Q: The target is a bacterial DUF433 domain-containing protein: MPARLLYNGSNEDPMPHWQPAAYKEYQWIVADPQLLGGKLAIRGTRLAVSLILECLAGGMTLDDIDQSFDCDFPRQALPEVLKVASEFTDSFHVAA

The starting minibinder is: SLNAIIYAQVRHFLRIRDESPGLSDTMRILLAGMANRFRKVAESGATAAQKREQLRPALNLMDRRIAREGSPADLEEHQAIARAILQ

This is the structural model for those sequences.
């Protein structure tokens, strides 16, 4: 049976054993079509970068994120989360 | 009791996750995570005032997210329970 069993496929599924594709030269940001439909995600987790940013913007702490998602969010990933967000927003502009 | 109202919000988040068609994987992960957060706060030894302040960021986040990806009925119920929690 595939690891995606209907009633017990959540956090008990093993993390992928293959290594998701790194996004550019980031150590902690991955982008792989087989992980969250290709959304930018935190290496070693199933958490999208956008979800982390939204939680922080809402006033949640990293400890709140750990408790919410039963994870040990890698704190060294946070500078890269912010850097990749800066990269994306810097490339946006309103055309004249 | 405050805990009972918090558990009502837990049930509401899980109902949206399980019953709403077309939700993104990220939204389903978020709903499950917030249900887990609310359950842990309810089960903690924190005072009622502490629980309200601990949940306020997550209530605000879920208001915006359900407004974006949920139905009007989902949002109305979230807001009703949120008001009851924050009294």
């Amino acid at each position: 049976m595939p690891a995606r069993l209907l009633y017990n496929g959540s956090n008990e599924d093993p993390m992928p054993h293959w290594q998701p594709a790194a996004y550019k030269e980031y150590q902690w940001i991955v982008a792989d079509p087989q992980l969250l439909g290709g959304k930018l995600a935190i290496r070693g987790t199933r958490l999208a970068v956008s979800l982390i940013l939204e939680c922080l913007a809402g006033g949640m702490t990293l400890d709140d994120i750990d408790q919410s998602f039963d994870c040990d969010f890698p704190r060294q990933a946070l500078p890269e989360v912010l850097k990749v967000a800066s990269e994306f927003t810097d490339s946006f502009h309103v055309a004249a | 009791s405050l805990n009972a109202i918090i558990y009502a919000q837990v049930r509401h988040f899980l109902r949206i996750r399980d019953e709403s068609p077309g939700l993104s994987d990220t939204m389903r992960i978020l709903l499950a995570g917030m249900a887990n957060r609310f359950r842990k706060v309810a089960e903690s030894g924190a005072t009622a005032a502490q629980k309200r302040e601990q949940l306020r960021p997550a209530l605000n986040l879920m208001d915006r997210r359900i407004a974006r990806e949920g139905s009007p009925a989902d949002l109305e119920e979230h807001q009703a329970i949120a008001r009851a929690i924050l009294q």

A: All structures and effects here are predicted rather than measured, so real binding may differ.

Q: In the binder's third helix, L61 rests against the target's E54 and C55. What does L61→F do?

A: This variant is predicted to bind far worse than the start. The ring keeps those neighbours and reaches target G58, but binder P57 leaves target G59, and binder R37 loses its hydrogen bond to target Q67. A rigid ring may be too bulky here.

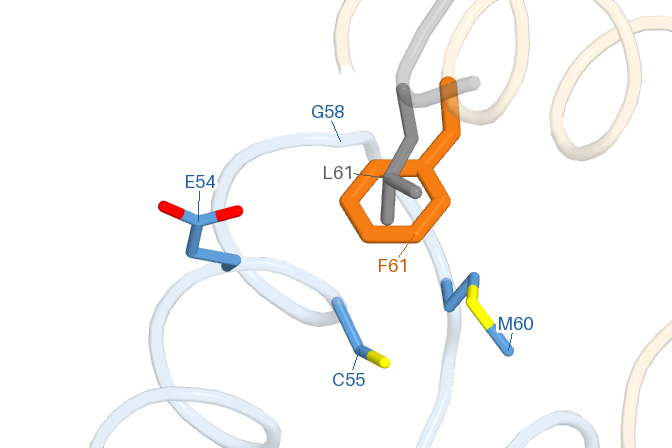
L61→F beside target E54, C55, G58 and M60, with the old side chain gray, the new one orange and target residues blue. Only one of the repeated predictions is pictured each time, with dashes for its possible hydrogen bonds; the text follows the consensus of the predictions, so the two can differ.

Q: What about L61→Y, at the same spot by target E54 and C55?

A: Predicted binding is again far worse. Tyrosine hydrogen-bonds to target E54 and touches G58, but the pose shifts and several contacts go, including binder L30 against target L51. The new bonds apparently cannot offset the cost of fitting a ring.

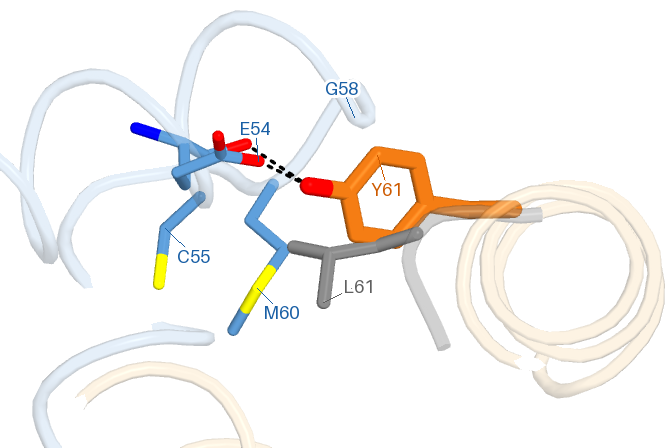
L61→Y with target E54, C55, G58 and M60.

Q: Binder I29, in the second helix, leans on target F69. How does I29→N fare?

A: It is predicted to bind far worse. Asparagine still meets F69, but binder N36 and R37 lose hydrogen bonds to the target. A polar amide is probably a poorer partner for an aromatic ring than isoleucine is.

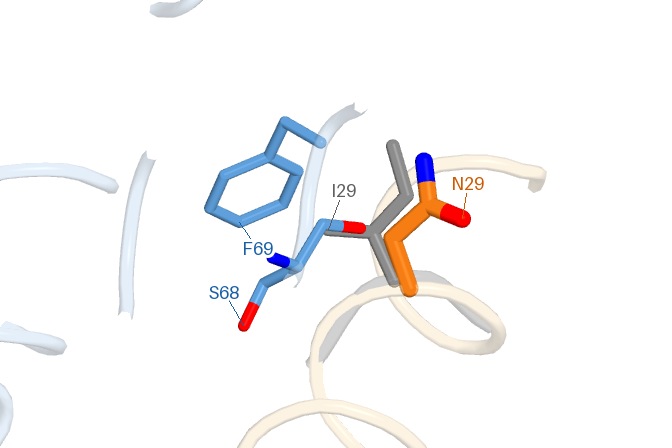
I29→N near target S68 and F69, with the old binder overlaid on the new pose.

Q: Binder R64, in the third helix, only grazes target G58. What happens with R64→Q?

A: Predicted binding is about the same, so the start remains the incumbent. Glutamine makes no lasting target contact, which suggests the arginine contributes little.

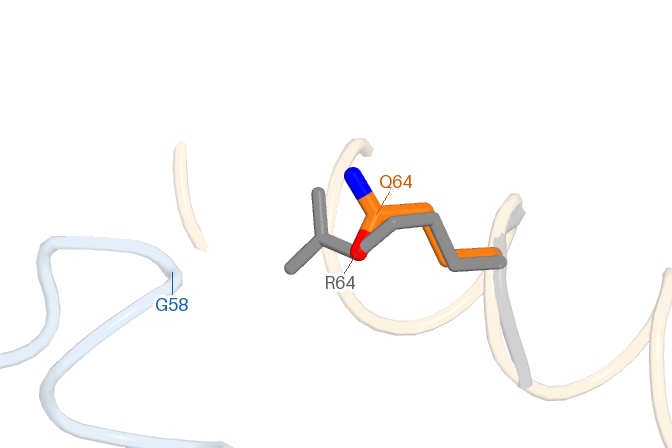
R64→Q next to target G58.

Q: Second-helix M34 of the binder sits against target M60 and F69. And M34→L?

A: The variant is predicted to bind about as well and is not kept. Leucine holds on to M60 but not F69, and binder R37 stops packing against target D64. Another hydrophobic side chain of similar size seems adequate.

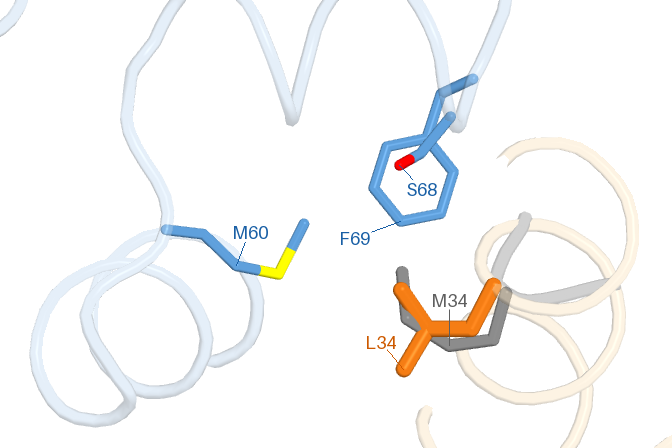
M34→L among target M60, S68 and F69.

Q: Back at binder L61, against target E54 and C55, what does L61→M give?

A: This one is predicted to bind better and becomes the incumbent. Methionine lies against E54. Contacts rearrange elsewhere: binder P57 meets target G58, and binder R37 trades target Q67 and S68 for M60. A flexible, unbranched chain probably fits where the rings do not.

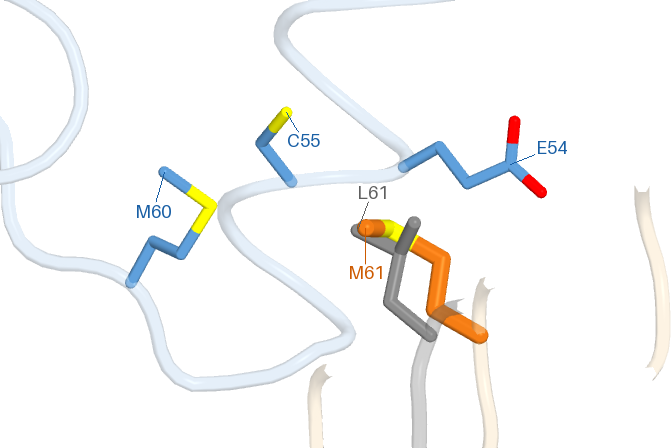
L61→M with target E54, C55 and M60.

Q: Binder L14, in the first helix, has no steady contact with the target. What comes of L14→E?

A: Binding is predicted to be worse than the incumbent's. Glutamate makes no steady contact either, and the mixed changes elsewhere do not explain the result. A charge here might disturb the binder's own packing.

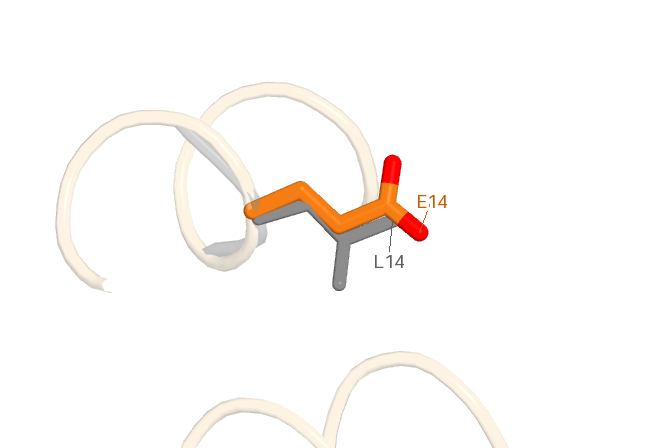
L14→E, with no target residue near enough to show.

Q: Binder R37, in the second helix, touches target M60 and forms a salt bridge with D64. How about R37→L?

A: The variant is predicted to bind better, so the incumbent now carries L37 and M61. Leucine nestles against target D64, Q67 and S68. The old salt bridge goes, but binder K40 pairs with target D70, and binder Q54 hydrogen-bonds to D64. Compact packing may suit this spot while neighbours handle the charges.

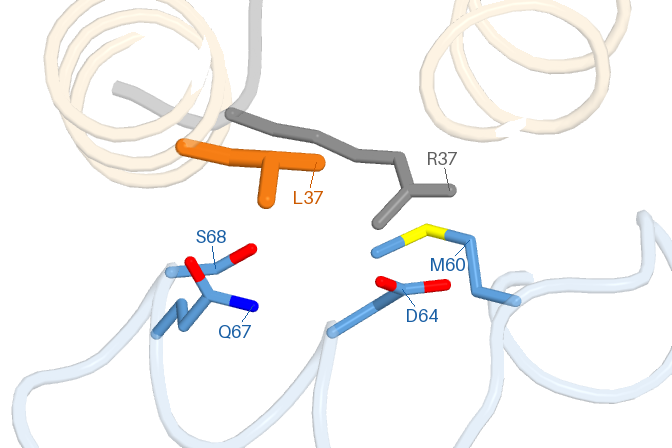
R37→L beside target M60, D64, Q67 and S68.

Q: Besides pairing with target D70, the binder's second-helix K40 lies along target Q67 and hydrogen-bonds to its backbone. What does K40→Y do?

A: The prediction is far worse binding. Tyrosine keeps only the packing against Q67, and binder L37 loses touch with that residue. Losing the charged amine and its polar interactions is the likely cost.

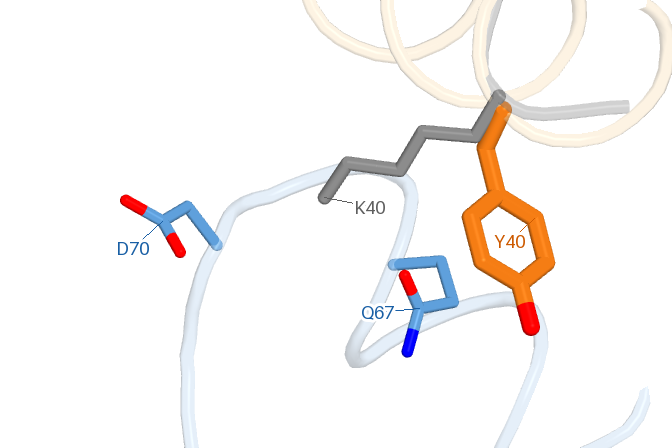
K40→Y with target Q67 and D70.

Q: A turn earlier, binder N36 touches target S68 and hydrogen-bonds to its backbone. And N36→H?

A: It is predicted to bind worse. Histidine still touches S68 but loses the hydrogen bond, perhaps because its ring cannot place a donor where the amide does.

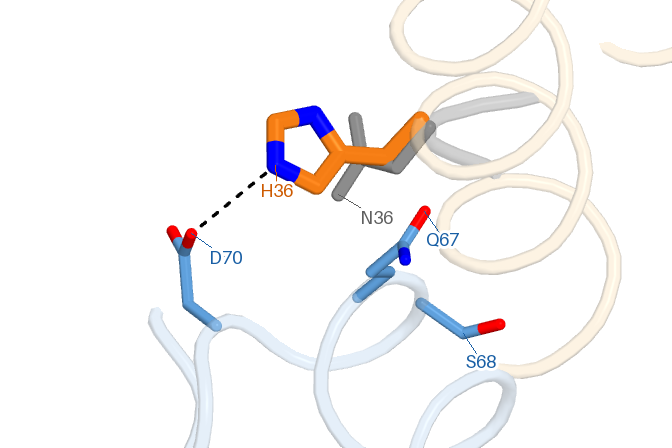
N36→H near target Q67, S68 and D70.

Q: Binder L37 sits against target D64, Q67 and S68. What follows from L37→W?

A: Far worse binding is predicted. Tryptophan meets the same residues, but binder Q54 loses its bond to D64, and binder D25 loses a salt bridge with target R46. The large ring may push the surfaces out of alignment.

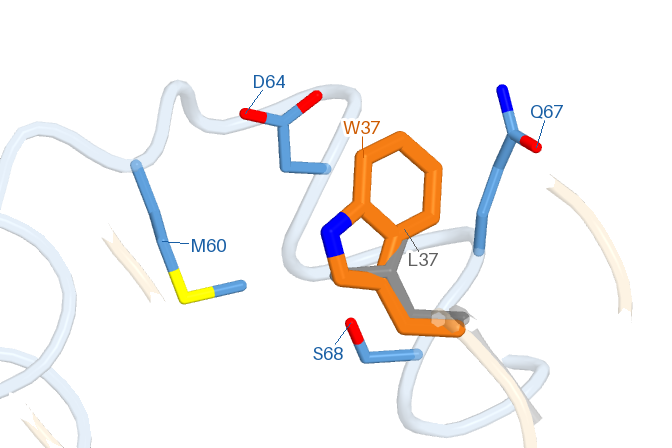
L37→W among target M60, D64, Q67 and S68.

Q: And L37→F, replacing the same leucine by target D64, Q67 and S68?

A: That swap is also predicted to bind far worse. Phenylalanine keeps those partners and adds target M60, while binder N36 gains hydrogen bonds. The contacts alone do not explain the drop, though ring shape might.

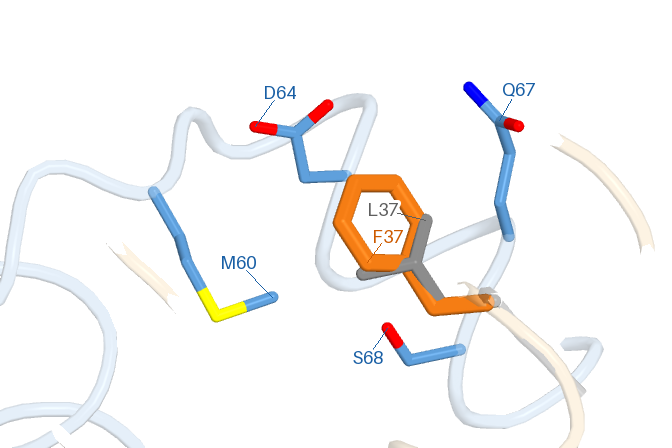
L37→F with target M60, D64, Q67 and S68.

Q: Binder A58, in the third helix, just brushes target M60. How does A58→I turn out?

A: Predicted binding is worse. Isoleucine does press against M60, but binder L37, P57 and M61 lose target Q67, G59 and C55 respectively. The added bulk seems to displace its neighbours.

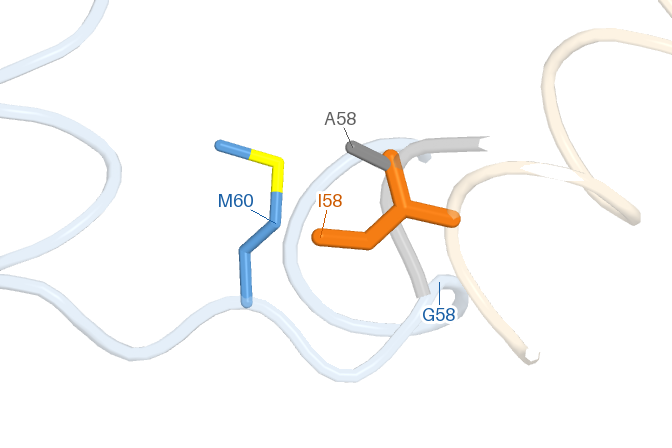
A58→I beside target G58 and M60.

Q: In the incumbent, binder M34 rests on target M60. What about M34→R?

A: This variant is predicted to bind far worse. No reliable pose emerges, so its contacts cannot be described. Since leucine is tolerated, the likely trouble is a long, charged side chain in a hydrophobic patch.

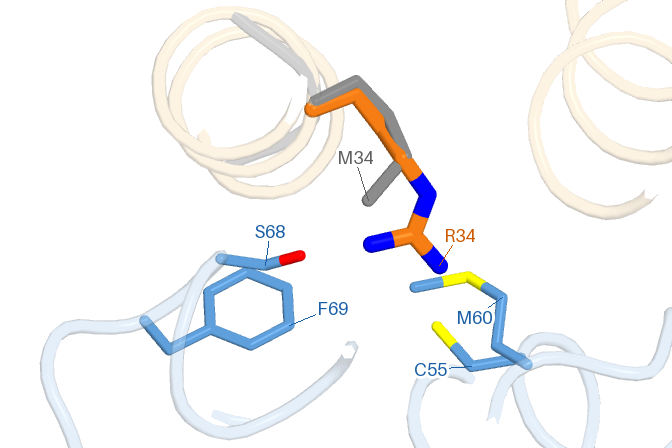
M34→R overlaid on the earlier design's pose, near target C55, M60, S68 and F69.

Q: Binder D25, in the second helix, forms a salt bridge with target R46. What does D25→A change?

A: The variant is predicted to bind worse. Alanine has no stable target contact. Binder N36 picks up hydrogen bonds, but they apparently do not replace the charge pair.

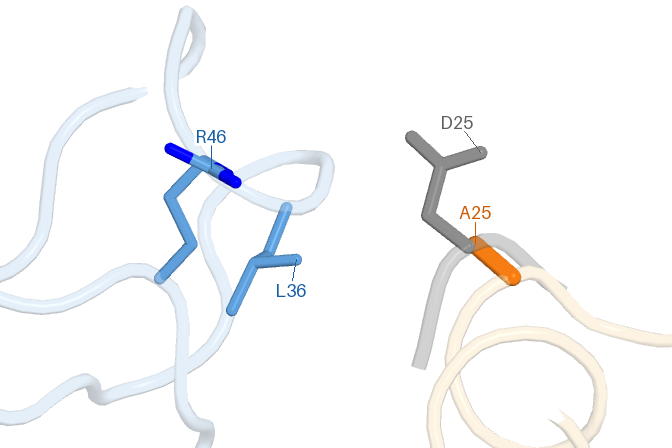
D25→A with target L36 and R46.

Q: In the same helix, binder L30 lies against target L51. And L30→I?

A: Binding is predicted to be far worse. Isoleucine still reaches L51, but binder T26 leaves it, and binder D25 and I29 lose target R46. Branching close to the backbone may alter how this end of the helix sits.

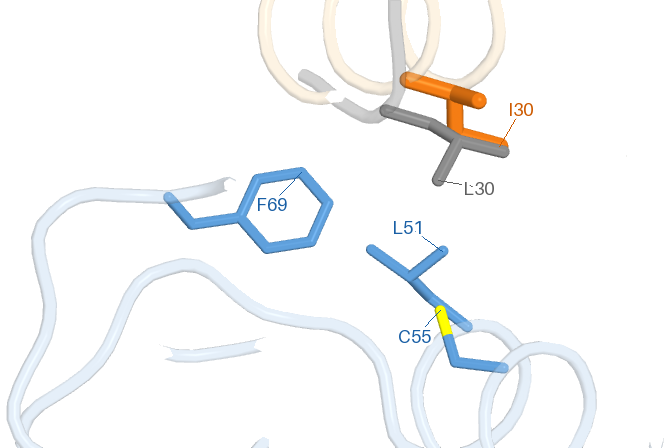
L30→I near target L51, C55 and F69.

Q: Binder G33, also in the second helix, lightly touches target S68 and F69. What happens with G33→D?

A: It is predicted to bind far worse. The binder takes a different pose, in which aspartate has no consistent target contact. There is probably little room for a side chain here, and burying a charge is costly.

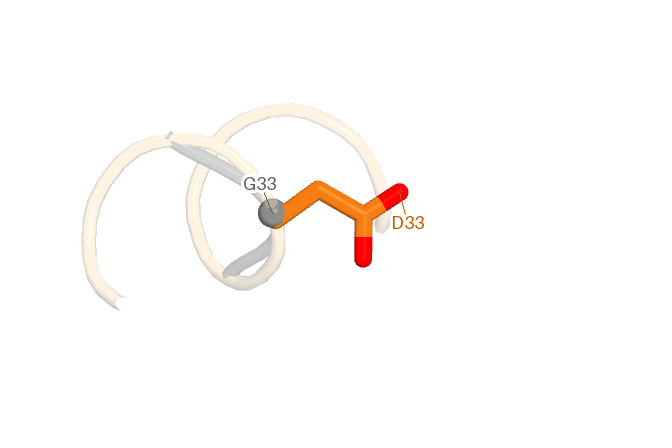
G33→D with the old binder overlaid on the new pose and no target residue close enough to show.

Q: Returning to binder L37, against target D64, Q67 and S68, how does L37→Y fare?

A: Worse binding is predicted, though the drop is smaller than with the other rings. Tyrosine touches target M60 and D64. Binder K40 switches its salt bridge from target D70 to D64, and binder Q54 loses its hydrogen bond. Again, a ring seems to fit less well than leucine.

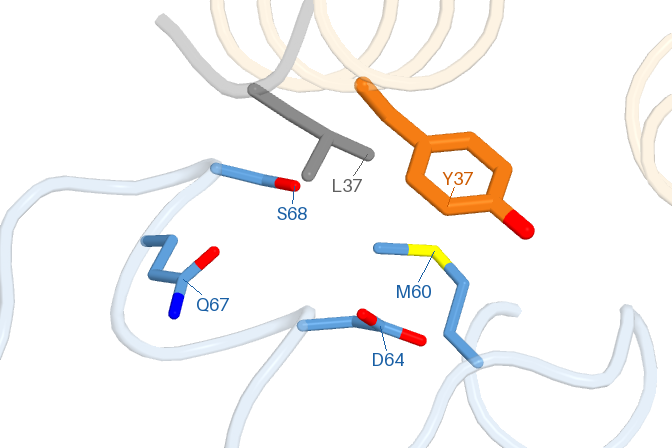
L37→Y beside target M60, D64, Q67 and S68.

Q: What about G33→M, where the binder's glycine skims target S68 and F69?

A: The variant is predicted to bind far worse. Methionine lies against both, but binder I29 loses F69. Because charged and hydrophobic replacements both fare poorly, lack of space is the likely shared cause.

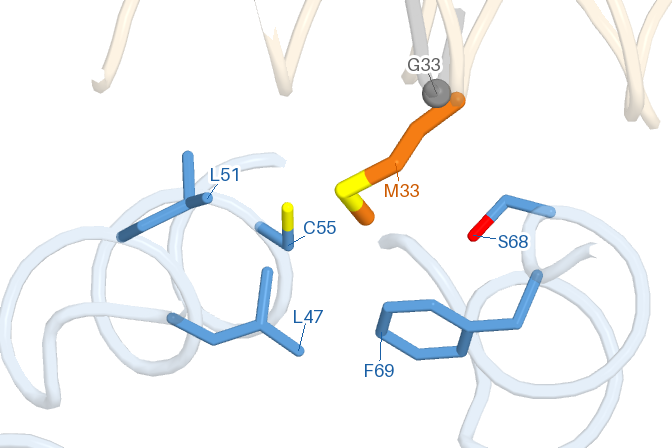
G33→M among target L47, L51, C55, S68 and F69.

Q: Which design comes out best overall?

A: The one carrying L61→M and R37→L, which is predicted to bind far better than the start and has a confidently modelled interface. Its sequence is: SLNAIIYAQVRHFLRIRDESPGLSDTMRILLAGMANLFRKVAESGATAAQKREQLRPALNMMDRRIAREGSPADLEEHQAIARAILQ

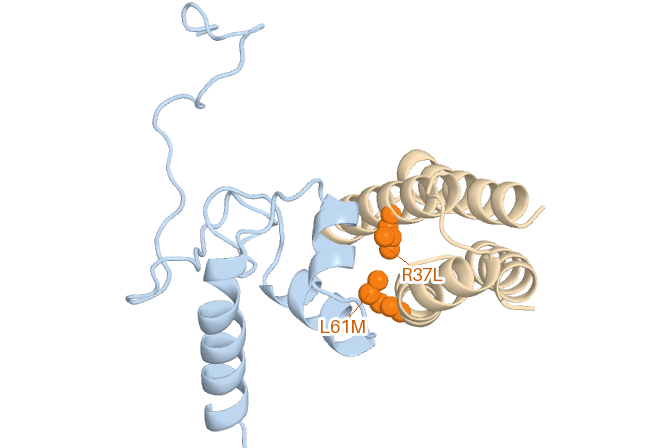
The whole final complex, with the target pale blue, the binder pale orange and the changed side chains as orange spheres.

Q: So what does this target want from a binder?

A: The predictions favor a close-fitting, mostly hydrophobic face on the binder's second and third helices. Binder T26 and L30 cover target L51, binder I29 meets target F69, and binder M34 and P57 meet target M60. Among the residues tried, leucine is favored at binder positions 30 and 37, methionine at 61, and either at 34, with glycine at 33 and alanine at 58 leaving room.

Around that face, they favor matched polar partners. Binder D25 pairs with target R46, binder K40 with target D70, and binder R65 and R68 with target E54. Binder N36 and Q54 hydrogen-bond to the target's S68 backbone and D64 respectively. The predictions disfavor removing the polar interactions at binder positions 25, 36 and 40, along with aromatic rings at 37 or 61, extra bulk at 33 or 58, isoleucine at 30, asparagine at 29, and the charges tried at 14 and 34.